Biochemist: A tryptophan on a strand marks this site, with a phenylalanine and proline-rich loops nearby. The target is a DUF4019 domain-containing protein from Novosphingobium, possibly a single domain of it, and the binder is an antibody Fv.

Target: MEYLGSGPIDWLCSAEAFLALVDRDDWAASWQATHKSFQLLNTVDWWAKASEGVRGRVGKPITRRLEKVDFTPAPPNGYWTVTFKARYAKAGDVTETLQMASEDGGWKVTAITVE

Starting Fv: VH: EVQLQESGPSLVKPSQTLSLTCSVTGDSVTNGYWSWIRKFPGNKLEYMGYINYKGYTYYHPSLKSRISITRDTSKNQYYLQLNSVTTEDTATYYCARQFDFYWGQGTSVTVSS VL: DIVLTQSPATLSVTPGDSVSLSCRASQSIILLLHWYQQKSHESPRLLIKYASNRVSGIPSRFSGSGSGTDFTLSINSVETEDFGMYFCQQGTGDPTTFGGGTKLEIK

The predicted pose of the binder on its target:
């Protein structure tokens, strides 16, 4: 997936950077990259354990492509929903959905689901 | 529901400044990105710029230093100023909330002697 | 600027026909492409956002597809209220830009 240079797609770049950390099983770094609201509700230890469980179930990541994006204009600054179609070694095709919220002039993951 | 309504003069003389107001109801002008777009005779649409929730502005390069977009949060309005107009600026002007894609009704502005 | 080229410029059809309208970008805009309908003397109405996301209240006969540089708006079984202008808009670059439009008219 090619990044589109400078400008208004920082949220997509942040989503992809987060997933790169997750793909490497770097649970501490990926947790650090989440929005403060996620961090307040979920400890790094919880995140690591939950993520190891999901990895064990789905296997290693193989491919990922962007499938859908959408913007929800809700206070304070809106949310991006970013949906990827991914393939994992054990689970095959899954849908990964990230929600991005603004923080300190950037965008950070505030939710992720894998289905 | 967010509603936007443009207001301002329908006739402006060349070299003068075009000033338009967008009145917003249903949400605060401090939430989101608030744009101006114009439609020329012949149905060509041109994106002019925005003011965002922090008050930061973006302007189309072709409009350079003659455009200004501002807001008044106490009135829940945002504004377009276009300096040194010519007959080429004759168009229907719309205000719009970017990302929601809601548009005002549009206001027709003719630039003529 | 990212140029959006819409084709055809005019499409003449009979109600009940199914049609496809094309929008091609001069460089990849990933999925950041929106489709509008504009009837005479009305504001543009958003139909499809982000290439394929149909807006609530838009009939299911409208659908969008594509990614990268090539995008399509499809109307299955055109109805009489569908005649008018159709524009695409990209939201990737600064500035955001519009296509030149396709006129859908009754044959």

Structural biologist: All structures and binding effects here are computed, and none is measured. Numbering is sequential along each chain. H: and L: mark the antibody's heavy and light chains, and unprefixed residues are the target's.

Biochemist: Round one is H:R97W/L:I30G/L:L31I/L:D94N. What happens?

Structural biologist: It underperforms badly in silico. In CDR-L1, L:I30 originally rests against L12, and L:L31 against L66 and K68, while the other two positions only graze the target. The variant cannot be placed reliably. Glycine removes a hydrophobic side chain, a plausible cost, but no mutation is isolated.

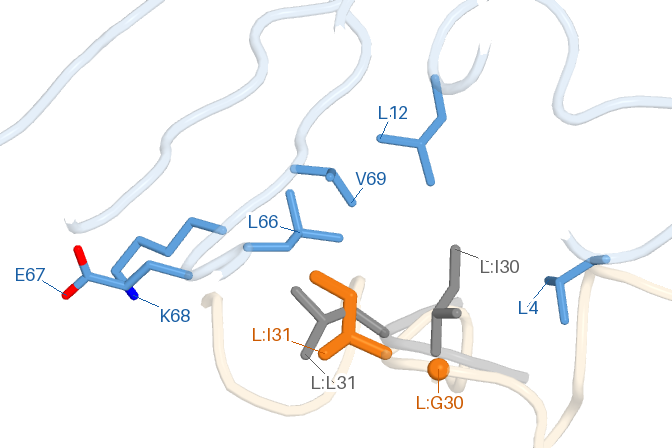
L:L31I and L:I30G laid onto the parent's pose near L12, L66 and K68, with old side chains gray, new ones orange and target residues blue. Throughout, dashed lines are the polar contacts of just the one model drawn; only those that persist from model to model count as bonds in the text.

Biochemist: And L:I29V/L:I30Y/L:S52T?

Structural biologist: It is predicted to be harmless, without a gain, so the parent sequence stays. L:Y30 keeps L12, adds I9 and hydrogen-bonds to the Y3 backbone. L:V29 and L:T52 make no lasting contact. The extra contacts bring no evident benefit.

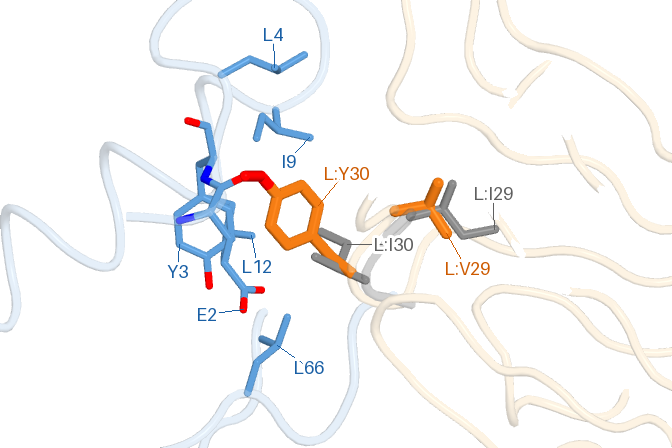
L:I30Y and L:I29V with Y3, I9 and L12.

Biochemist: What about H:Y33E/H:F99Y, in CDR-H1 and CDR-H3?

Structural biologist: The pair comes out ahead in the prediction and becomes the parent sequence. H:Y99 lies against F71 and W80, as the phenylalanine did, and position H:33 stays off the target. The binder settles differently, but the contacts don't explain the gain.

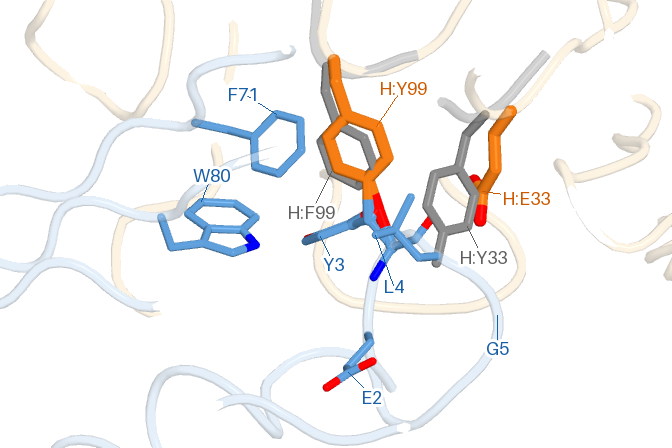
H:F99Y and H:Y33E with F71 and W80.

Biochemist: Next comes L:L32M/L:T92A/L:G93D.

Structural biologist: These are expected to enhance affinity and are carried forward. L:L32 touched W11, whereas L:M32 reaches I9, W11 and W80. Flexible methionine may fit this hydrophobic patch better, though it changes together with two CDR-L3 residues that only skim the P8 loop.

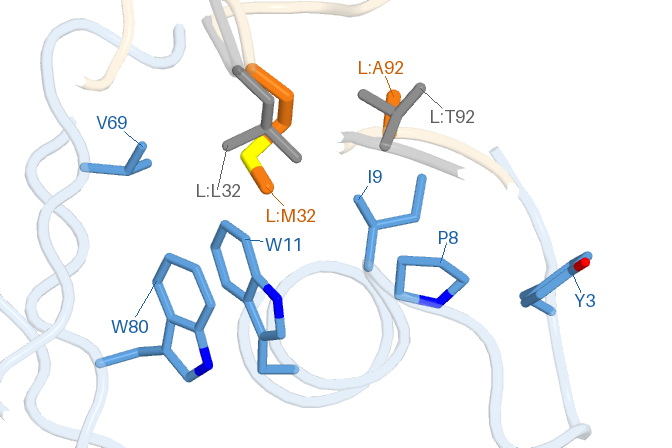
L:L32M and L:T92A with P8, I9, W11 and W80.

Biochemist: How does H:Y56R/H:Q98T/L:D94Y do?

Structural biologist: It comes out level in the prediction and is not kept. L:Y94 rests on P8, which the aspartate only brushed. Aromatic rings suit proline, but no net gain appears. H:R56 grazes S6, and H:T98 stays clear.

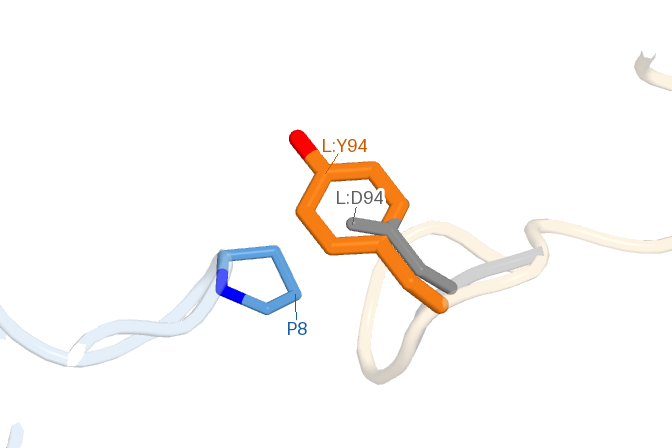
L:D94Y beside P8.

Biochemist: And L:I30M/L:L31F/L:Y50L/L:D93R?

Structural biologist: That is far less likely to bind, by the model, and yields no dependable complex. In the parent sequence, L:L31 lines the strand from L66 to V69, and L:Y50 in CDR-L2 covers V69, D70, F71 and W80. Crowding the former or losing the latter's ring could be responsible.

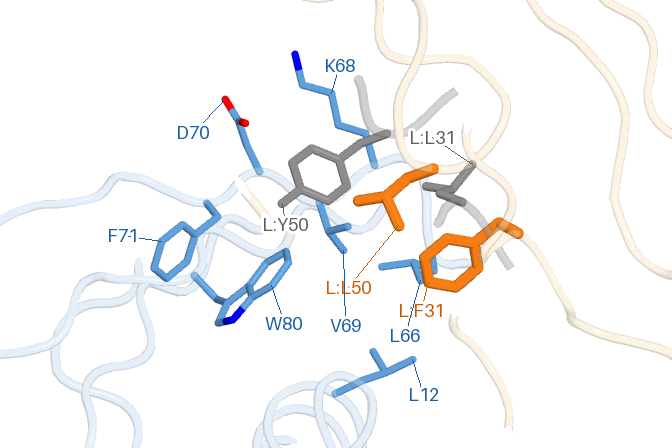
L:L31F and L:Y50L with L66, V69, F71 and W80.

Biochemist: What does H:Y53N/L:K49H do?

Structural biologist: It is predicted to be very harmful. H:Y53 in CDR-H2 leans on N77, and the framework residue L:K49 forms a salt bridge with D70. Asparagine is smaller than tyrosine, and histidine is short and mostly neutral, so both contacts may suffer. The model finds no convincing placement.

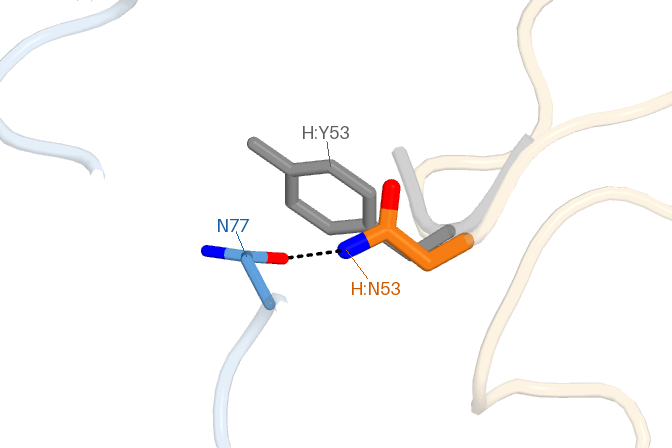
H:Y53N beside N77.

Biochemist: Then L:L31R/L:K49R/L:D94T?

Structural biologist: It falls far behind in the prediction, again without a trustworthy complex. L:R49 preserves the charge that pairs with D70, though in a different shape, and L:R31 would bring positive charge near K68. Either could matter.

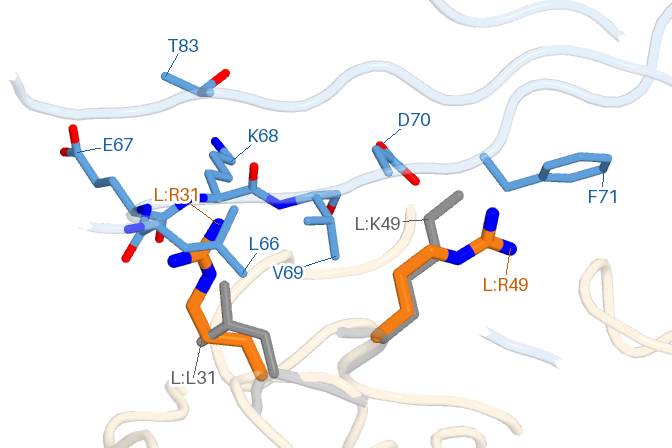
L:L31R and L:K49R laid onto the parent's pose near K68 and D70.

Biochemist: What about H:Y99P/L:Y50G/L:A92H?

Structural biologist: A sharp reduction in affinity is expected. Both tyrosines that meet F71 and W80 disappear, and the binding arrangement becomes uncertain. Losing that aromatic cluster is the likeliest reason, although proline and glycine may also reshape the loops.

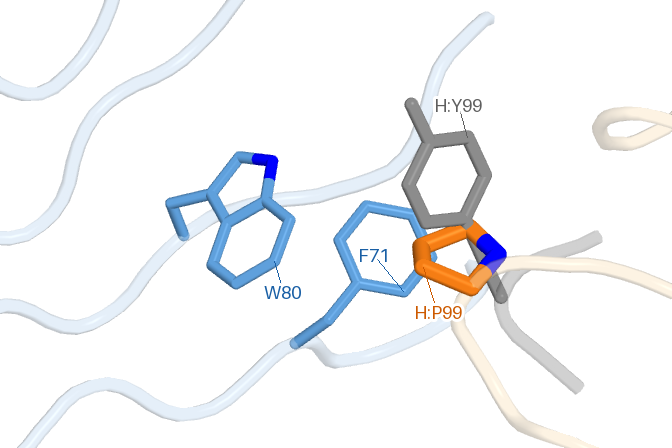
H:Y99P with F71 and W80.

Biochemist: Round ten is H:K54R/L:D94Y.

Structural biologist: It performs about like the parent sequence in silico and is set aside. L:Y94 again settles on P8, while neither lysine nor arginine at H:54 holds on to the target.

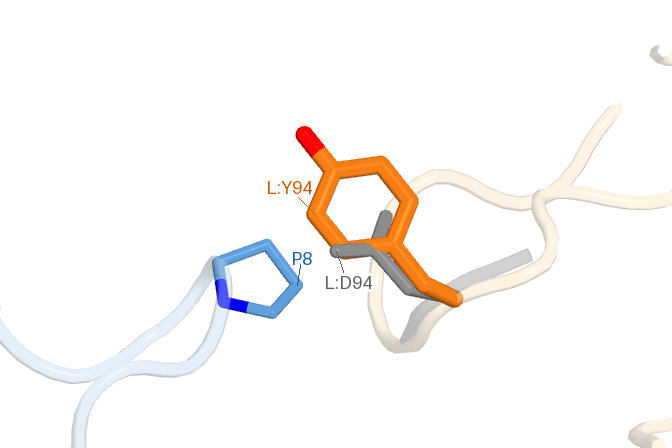
L:D94Y next to P8.

Biochemist: And H:Y99F/L:Y50N/L:N53V/L:D93Y?

Structural biologist: That underperforms by a wide margin in silico. H:F99 still meets F71 and W80, but L:N50 retains only V69. L:V53 touches K68 and D70, yet its side chain cannot make the hydrogen bond L:N53 had with the V69 backbone. L:Y93 gains I9 while L:M32 loses it. The CDR-L2 losses probably weigh most.

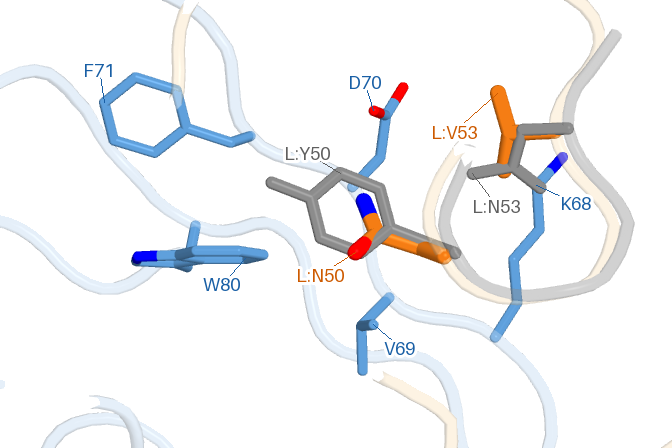
L:Y50N and L:N53V with V69, D70, F71 and W80.

Biochemist: How about H:K54R/L:G91T?

Structural biologist: This pair is predicted to be helpful and joins the parent sequence. H:R54 merely grazes G105, and L:T91 skims P8 as the glycine did. The gains lie elsewhere: H:N31 meets P75, H:Y53 reaches P76, and H:G32 forms a backbone-to-backbone hydrogen bond with P76. The effect looks indirect.

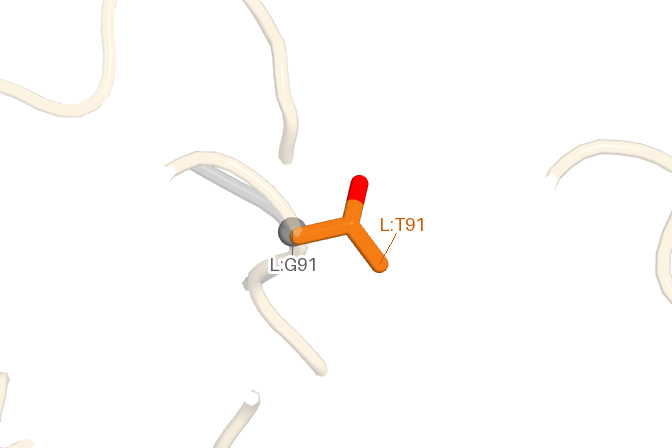
L:G91T, with no target residue close enough to be drawn.

Biochemist: Next, H:Q98T/L:I30Y?

Structural biologist: Affinity is expected to stay about the same, and the parent sequence stands. L:Y30 keeps the isoleucine's contacts with I9 and L12 but gives up L66. H:T98 remains off the target.

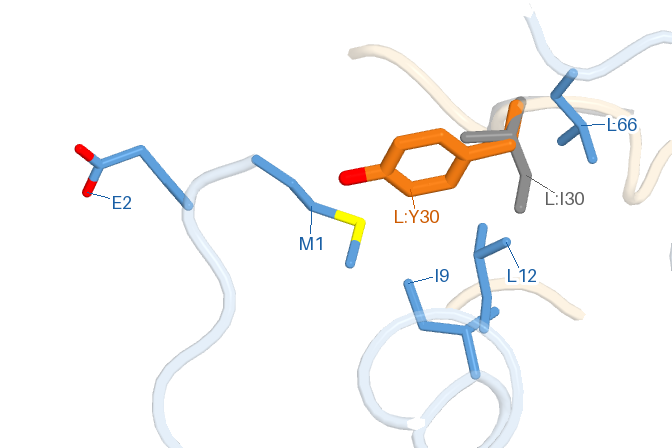
L:I30Y with I9, L12 and L66.

Biochemist: And H:Q98T/L:I30Y/L:D94Y/L:T96F?

Structural biologist: It outperforms the parent sequence in silico and replaces it. L:Y94 covers G7 as well as P8, and L:F96 reaches P8, where threonine made no lasting contact. Since the first two mutations were neutral together, the CDR-L3 rings probably supply the gain. L:D94Y brought none in earlier combinations, which points to L:F96 or the pairing.

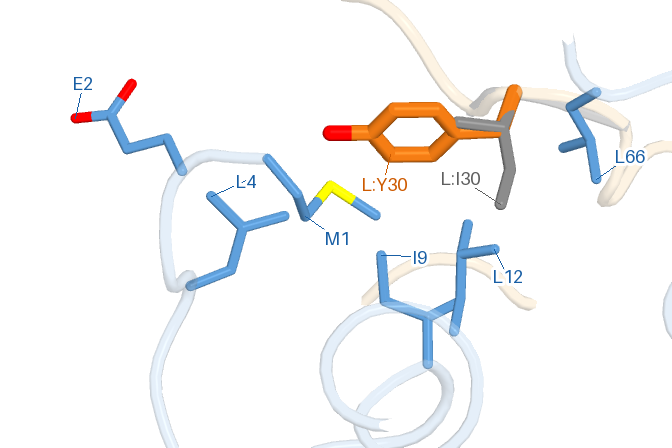
L:I30Y with I9, L12 and L66.

Biochemist: What follows from H:D100N/L:F96E?

Structural biologist: It comes out behind in the prediction and is dropped. H:N100 in CDR-H3 keeps P73 but loses the aspartate's contact with F71. L:E96 leaves P8, consistent with a charged side chain replacing a ring poorly against proline.

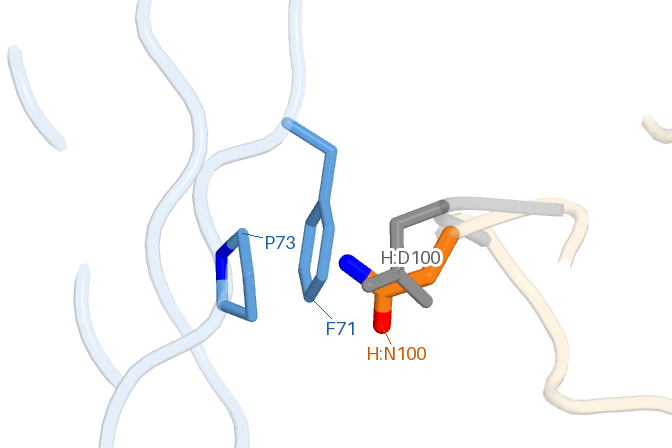
H:D100N with F71 and P73.

Biochemist: And H:G32Y/L:A92M/L:F96V?

Structural biologist: It is less likely to bind, by the model, so it is not kept. H:Y32 spreads along the loop from P73 to G78, keeping the P76 hydrogen bond and adding one to the A74 backbone. L:M92 gains I9. However, L:V96 loses P8, H:D100 loses P73, L:M32 loses W80 and L:Y50 loses F71. The added bulk may pry the central contacts apart.

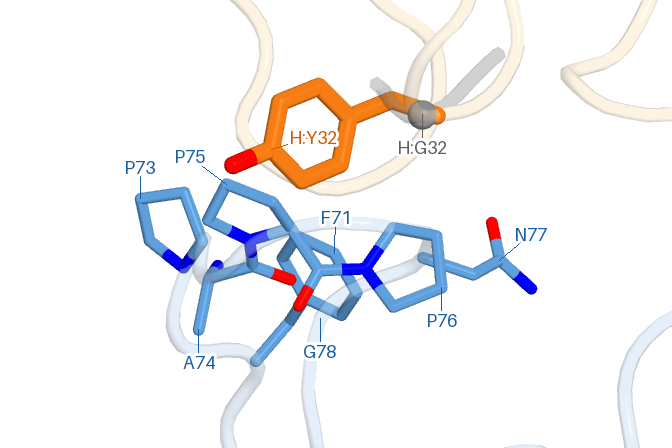
H:G32Y with P73, A74, P76 and N77.

Biochemist: What about H:Y53V/L:N53H?

Structural biologist: It is expected to reduce affinity greatly. H:V53 loses P76 and hardly reaches N77, while L:H53 loses K68 and the V69 hydrogen bond, only brushing D70. The binder moves, and H:N31 and H:G32 let go of the proline loop. Both original side chains may help hold it in register.

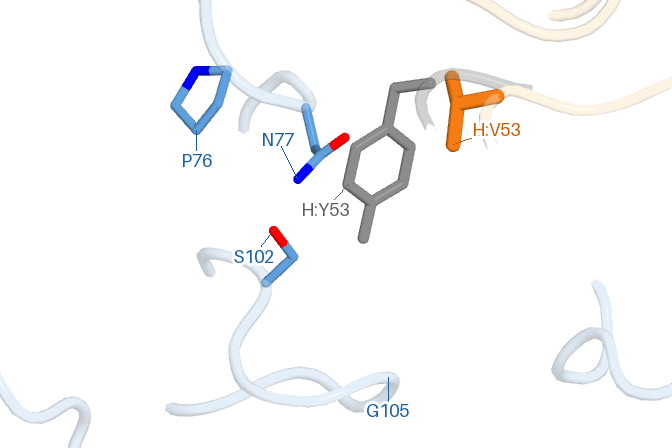
H:Y53V with P76 and N77.

Biochemist: Which design is best overall?

Structural biologist: The one from round fourteen, which far outperforms the start in silico and has a confidently modelled interface. It carries H:Y33E/H:K54R/H:Q98T/H:F99Y and L:I30Y/L:L32M/L:G91T/L:T92A/L:G93D/L:D94Y/L:T96F.

Final Fv: VH: EVQLQESGPSLVKPSQTLSLTCSVTGDSVTNGEWSWIRKFPGNKLEYMGYINYRGYTYYHPSLKSRISITRDTSKNQYYLQLNSVTTEDTATYYCARTYDFYWGQGTSVTVSS VL: DIVLTQSPATLSVTPGDSVSLSCRASQSIYLMLHWYQQKSHESPRLLIKYASNRVSGIPSRFSGSGSGTDFTLSINSVETEDFGMYFCQQTADYPFTFGGGTKLEIK

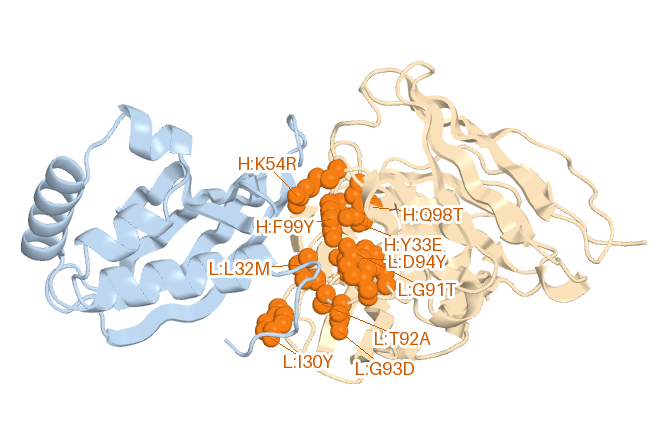
The final complex, with the target pale blue, the binder pale orange and side chains that differ from the start as orange spheres.

Biochemist: So what does this target want from a binder?

Structural biologist: The predictions favor aromatic rings at H:99 and L:50 against F71 and W80, with methionine at L:32 reaching I9, W11 and W80. Along the strand, they favor leucine at L:31, lysine at L:49 for D70, and asparagine at L:53 for the V69 backbone. For the prolines, they favor rings at L:94 and L:96 by P8, aspartate at H:100 by P73, and tyrosine at H:53 with glycine at H:32 by P76. L:30 accepts isoleucine or tyrosine.

They disfavor removing those rings, disturbing the salt bridge or backbone hydrogen bonds, and adding bulk at the expense of the central contacts. Because mutations come in groups, each single-position preference remains an inference.